The target was the SbsA Ig-like domain-containing protein from Spirosoma telluris.

Target sequence: MIGMAPFENGAQSVSTSTSVVTLRFSQKMDTRYYSFGKGPLGIESMARVKRLLGFSEDAKSFSFELEVKPNQRCQLMIGSSFRNENGDRLKPYLIDFKTID

Starting minibinder sequence: NKLFVFNIDGQYIIINAPDADPEALKIALKEFFGQDGDLTKVKKADAAVDKMAKTKDYDQFEKDIERIGKAYVASQ

Backbone model:
């Protein structure tokens, strides 16, 4: 199971001052694997990964910096390369939100 | 571990995996290239991974994947 901060997925009023996103996992993850790609709305809606900050020490969260444009719908696909310690792969997770300003 | 960042005309594909695990790269690339139903790109990506696994030329691998991702021709 995956969650995220500092905003909920699907949020419609995310500030462009938001720069760091943290994915939270219900299980300890295998830190050797991760992937990111575009969502179904294509490149123009793709939030850019500006910097990878990596897994937490307990391997239950992953952080990265986003670059987003104001007042538009933004997407980023979290790929199934993410997996727990047992090799159970994450179901692809679409980050999908809208910025204000 | 080896981090790969592919930039295909603004489309980012980011994959991190152990460099002793080429099957992880094939699965990840299939996830992204196979979305449009173009099995040709998936087959070419598999071959590029196999070549990279033998040669250990990671720079050429990144170039190969970026070229594959640009496979349909812009008119000239």

However plausible they may look, all the structures and binding effects described here were computed, not measured.

The first candidate carried Ala28Ile, and with it binding was expected to fall below that of the starting design, which served as the template. Ala28, in the binder's first helix, had only grazed the target's Ser81. With isoleucine there, the complex could not be modelled reliably, so no new contacts could be read. A branched side chain may have needed more room than the site offered.

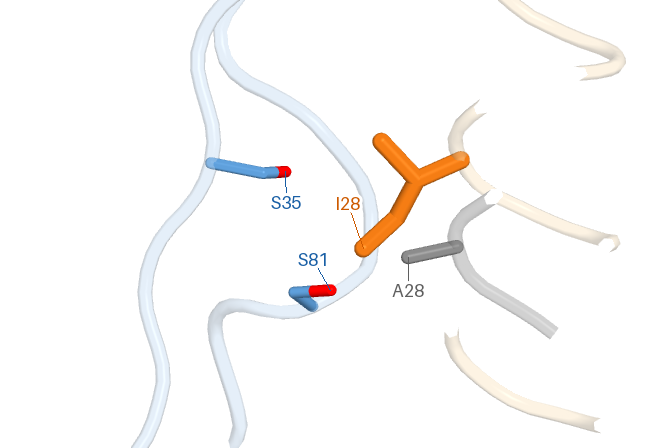
Ala28Ile near the target's Ser35 and Ser81, with the old side chain in gray, the new one in orange and target residues in blue. Here and below, any dashes link polar atoms that lie close in one sampled model; the text counts only contacts that most of the models share.

Next came Ala24Ile, which tended to worsen predicted binding. Ala24 sat one turn earlier in the same helix, against the target's Tyr33. Isoleucine offered more hydrophobic surface to that ring but left the binder's placement uncertain, suggesting that alanine already filled the space.

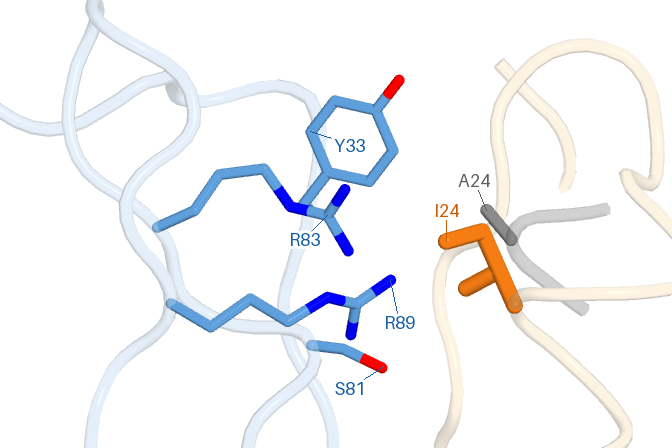
Ala24Ile with the target's Tyr33, Ser81, Arg83 and Arg89.

Benchmarked against the template, Glu31Tyr ranked lower for predicted binding. Glu31, also in the first helix, had rested on the target's Gly79 and hydrogen-bonded to both the backbone and side chain of Ser80. The variant gave no dependable complex. A bulky ring with a single hydroxyl was probably a poor substitute for a carboxylate that could accept several hydrogen bonds.

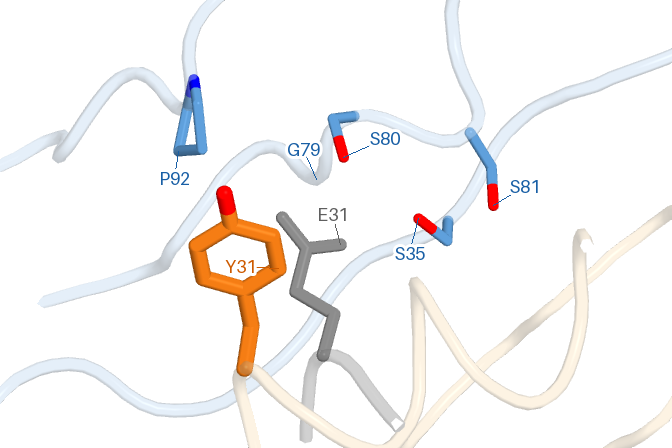
Glu31Tyr beside the target's Gly79, Ser80 and Ser81.

Leu3Met rendered the binder neither more nor less potent in the predictions. Leu3, on the first strand, had leaned on the target's Tyr34 and Leu52, whereas methionine only brushed them. Elsewhere, the binder's Glu31 settled against the target's Ser80. This hydrophobic patch seemed to tolerate a looser fit, and the template kept its leucine.

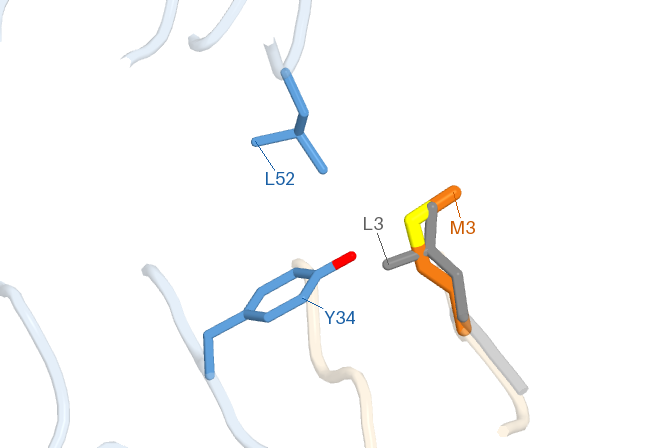
Leu3Met with the target's Tyr34 and Leu52.

The binder with Ala24Leu was expected to bind less avidly than the template. Alanine's contact with the target's Tyr33 again gave way to an uncertain placement. Leucine branches farther from the backbone than isoleucine and suits helices well, so size looked a likelier problem than shape.

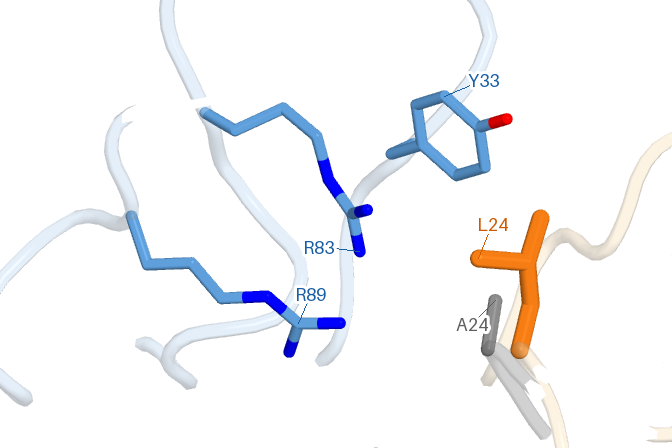
Ala24Leu near the target's Tyr33, Arg83 and Arg89.

For this binder, Ala28Lys hindered predicted binding. Replacing the alanine that skimmed the target's Ser81 with a long, charged side chain produced no trustworthy complex. Since isoleucine had also fared poorly here, a shortage of space was the simplest shared explanation.

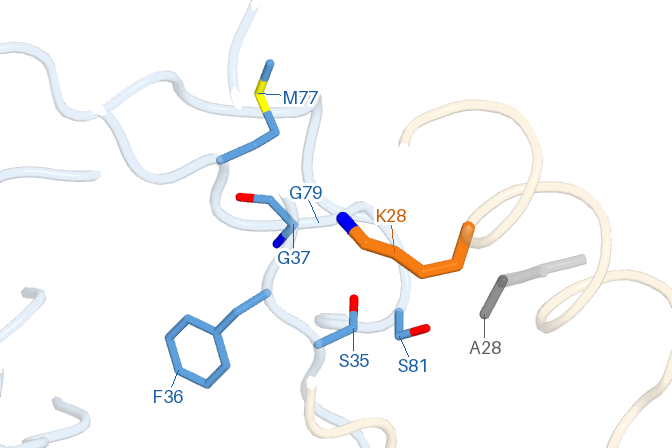
Ala28Lys among the target's Ser35, Gly37, Met77 and Ser81.

Once Phe32Tyr was introduced, binding was expected to increase. The binder's Phe32, in the first helix, had made only glancing contact with the target's Gly37, while tyrosine lay against the target's Lys38. The added hydroxyl may have suited this partly polar edge while preserving a ring for the lysine's hydrocarbon stem to rest on. This candidate became the template.

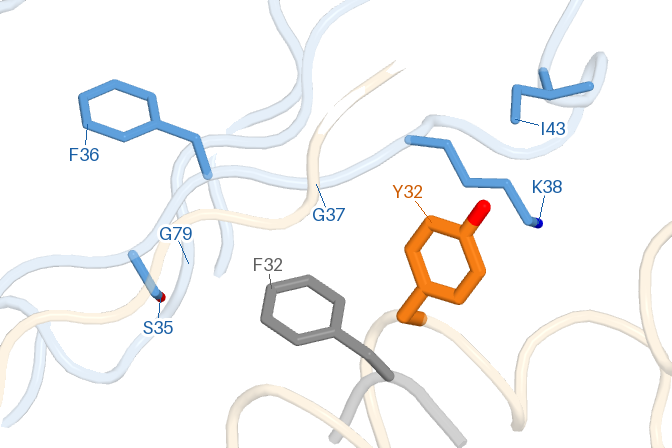
Phe32Tyr with the target's Phe36, Gly37, Lys38 and Ile43.

Then there was Ala24Phe, which worsened predicted binding sharply. In the template, Ala24 touched the target's Tyr33, and its backbone hydrogen-bonded to the target's Ser81. Phenylalanine yielded no credible arrangement of the two proteins. The largest residue tried here did the most harm, as would be expected if the helix had to approach the target closely.

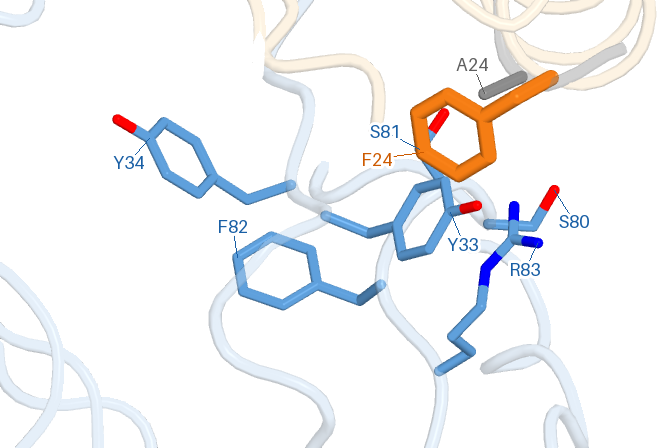
Ala24Phe laid onto the earlier design's pose, with the target's Tyr33, Tyr34, Ser81 and Arg83.

Set against the template, Tyr32Gln ranked far lower for predicted binding. The binder's Tyr32 had supported the target's Lys38, and with glutamine the docking became unreliable. Polarity alone was evidently not enough. Taken with the phenylalanine comparison, this suggested that the ring mattered most and the hydroxyl refined the fit.

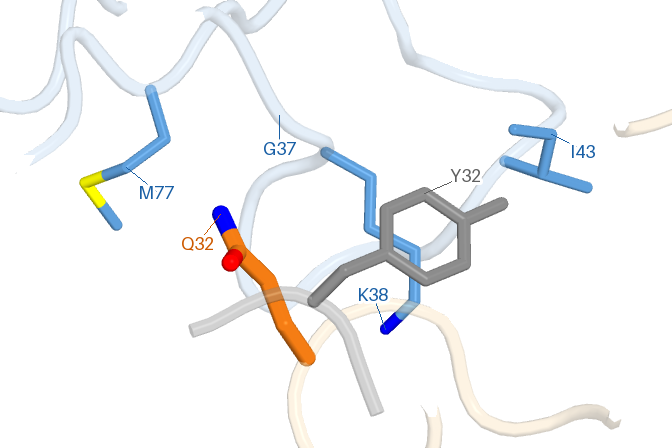
Tyr32Gln near the target's Gly37, Lys38, Ile43 and Met77.

Gln11Tyr left the binder's predicted potency about where it was. On the second strand, tyrosine kept glutamine's contacts with the target's Ile43 and Met46 and added a hydrogen bond to the target's Lys69. However, the binder's Gln35 and Tyr72 lost their hydrogen bonds to the target's Lys38, while the binder's Asp36 formed a salt bridge with it. Gains and losses may have cancelled, and the mutation was not kept.

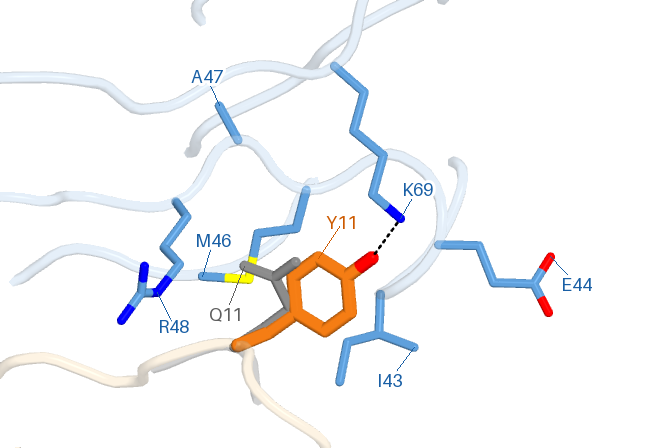
Gln11Tyr with the target's Ile43, Met46, Arg48 and Lys69.

The binder with Ile13Leu was predicted to bind far more avidly than the template. On the second strand, Ile13 had lightly touched the target's Phe36, and leucine just as lightly touched Phe36 and Gly37. Nearby, the binder's Gln11 gained a hydrogen bond to the backbone of the target's Met46, and its Tyr32 closed onto the target's Gly37, though its Gln35 no longer nestled against the target's Lys38. The direct contacts hardly explained so large a gain, but leucine may have let its neighbors seat better. This became the new template.

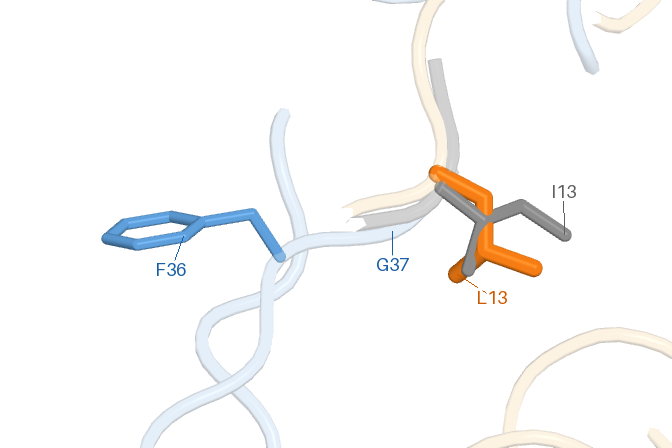
Ile13Leu beside the target's Phe36 and Gly37.

In this binder, Gln11Ile+Pro18Asp greatly hindered predicted binding. Gln11 had contacted the target's Ile43 and Met46, and Pro18, in the loop after the second strand, had lain against the target's Arg32 and Tyr33. No convincing complex emerged. Isoleucine could not reproduce glutamine's side-chain hydrogen bonding, and aspartate lacked proline's rigid nonpolar ring, so either or both could have been responsible.

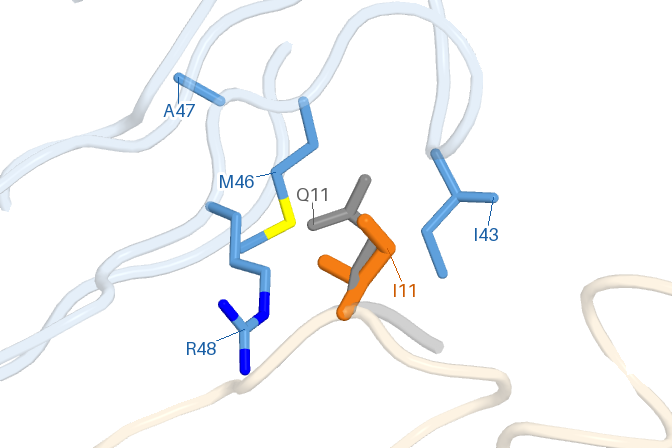
Gln11Ile with the target's Ile43, Met46, Ala47 and Arg48.

With Gln11Asn+Tyr12Ile in place, binding was expected to decrease steeply. The shorter asparagine still reached the target's Ile43 but lost Met46, including the backbone hydrogen bond. Next along the strand, isoleucine lay against the target's Arg48, as tyrosine had. The binder's Gln35 and Tyr72 also lost side-chain hydrogen bonds to the target's Lys38, despite a new salt bridge to it from the binder's Asp36. Reduced reach at position 11 was a plausible cause, but the two mutations were not tested separately.

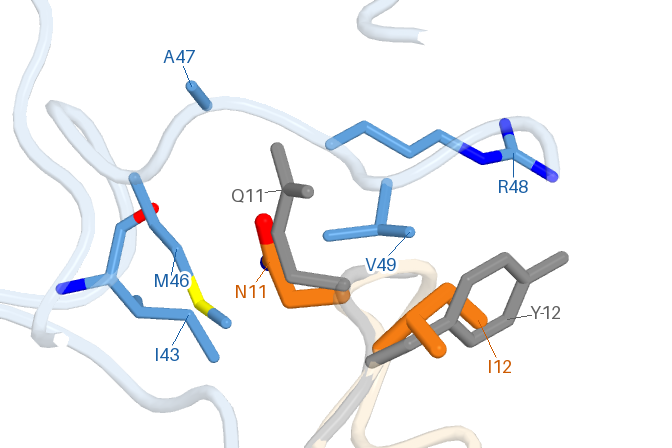
Gln11Asn+Tyr12Ile with the target's Ile43, Met46, Arg48 and Val49.

Next was Tyr12Lys, which tended to weaken predicted binding. Where tyrosine had rested against the target's Arg48, lysine put a positive charge close to another, and repulsion was the likely cost. The binder's Gln35 and Tyr72 again lost hydrogen bonds to the target's Lys38, although Gln35 made new contacts along that loop.

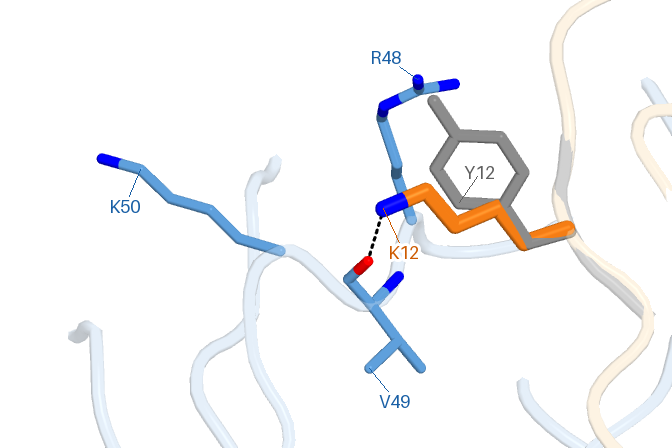
Tyr12Lys near the target's Arg48, Val49 and Lys50.

Compared with the template, Asp9Trp+Ile27Asp ranked lower for predicted binding. Locally, both mutations looked attractive. In a binder loop, tryptophan made fuller contact with the target's Ile43 than aspartate had, and in the first helix, Asp27 replaced isoleucine's nonpolar contact with the target's Arg89 with a salt bridge. But the binder's Ile15 came away from the target's Ser35, and its Ala17 and Asp21 lost their hold on the target's Tyr33. Those losses may have outweighed the gains, though neither mutation could be blamed alone.

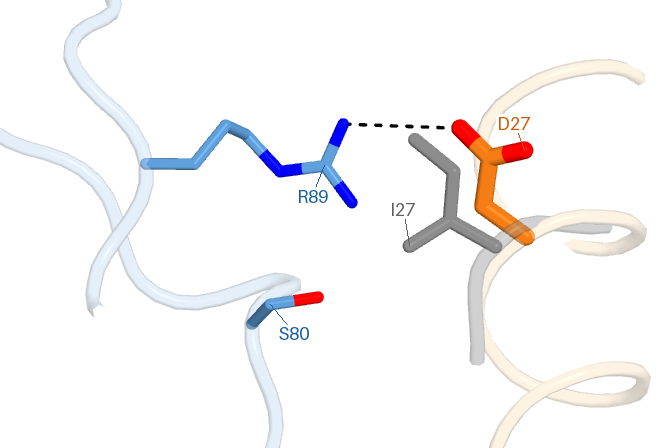
Ile27Asp with the target's Ser80 and Arg89.

Tyr12Pro+Glu62Lys made the binder more potent in the predictions. Proline kept tyrosine's contact with the target's Arg48, while position 62, in the third helix, had no persistent target contact before or after. The binder's Ala17 and Val73 lost contact with the target's Tyr33 and Ile43, respectively, so the interface offered no clear explanation. Proline might have stiffened the strand, or lysine might have acted through the binder's fold or overall charge. Both mutations were carried forward.

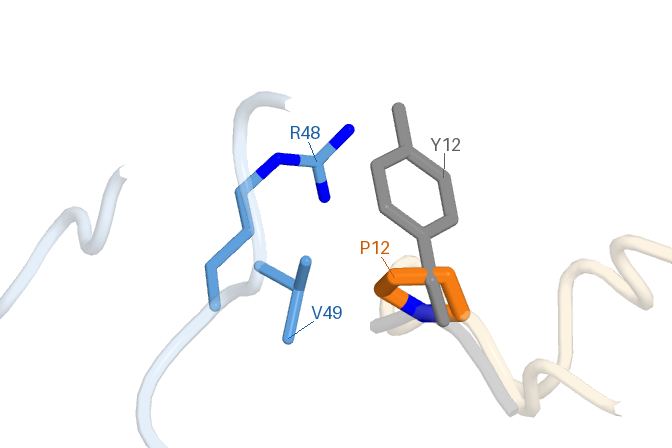
Tyr12Pro beside the target's Arg48 and Val49.

That candidate was the best overall. It combined Phe32Tyr+Ile13Leu+Tyr12Pro+Glu62Lys and was predicted to bind far better than the starting design, with a confidently modelled interface.

Final sequence: NKLFVFNIDGQPLIINAPDADPEALKIALKEYFGQDGDLTKVKKADAAVDKMAKTKDYDQFKKDIERIGKAYVASQ

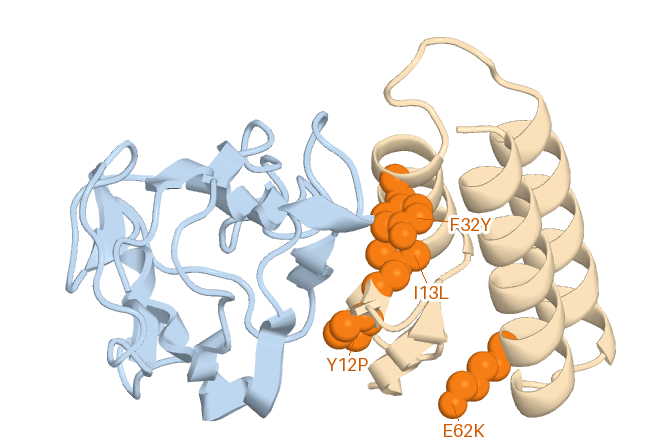
The final complex, with the target in pale blue, the binder in pale orange and side chains that differ from the start as orange spheres.

The predictions favored a binder that paired its second strand with the target, through backbone hydrogen bonds from its Ile14 and Asn16 to the target's Phe36 and Tyr34. The binder's Ile14 and Leu3 covered the hydrophobic patch formed by those aromatics, Val49 and Leu52. They also favored leucine at binder position 13, a residue at 11 long enough to reach the target's Met46, and an uncharged residue at 12 beside the target's Arg48, with proline succeeding in the company of Lys62.

Along the binder's first helix, the preference was for small alanines at 24 and 28, glutamate at 31 to hydrogen-bond with the target's Ser80, and tyrosine at 32 against the target's Gly37 and Lys38, a lysine also held by the binder's Gln35 and Tyr72. The predictions argued against bulk at 24 or 28, losing the carboxylate at 31 or the ring at 32, and placing positive charge next to the target's Arg48.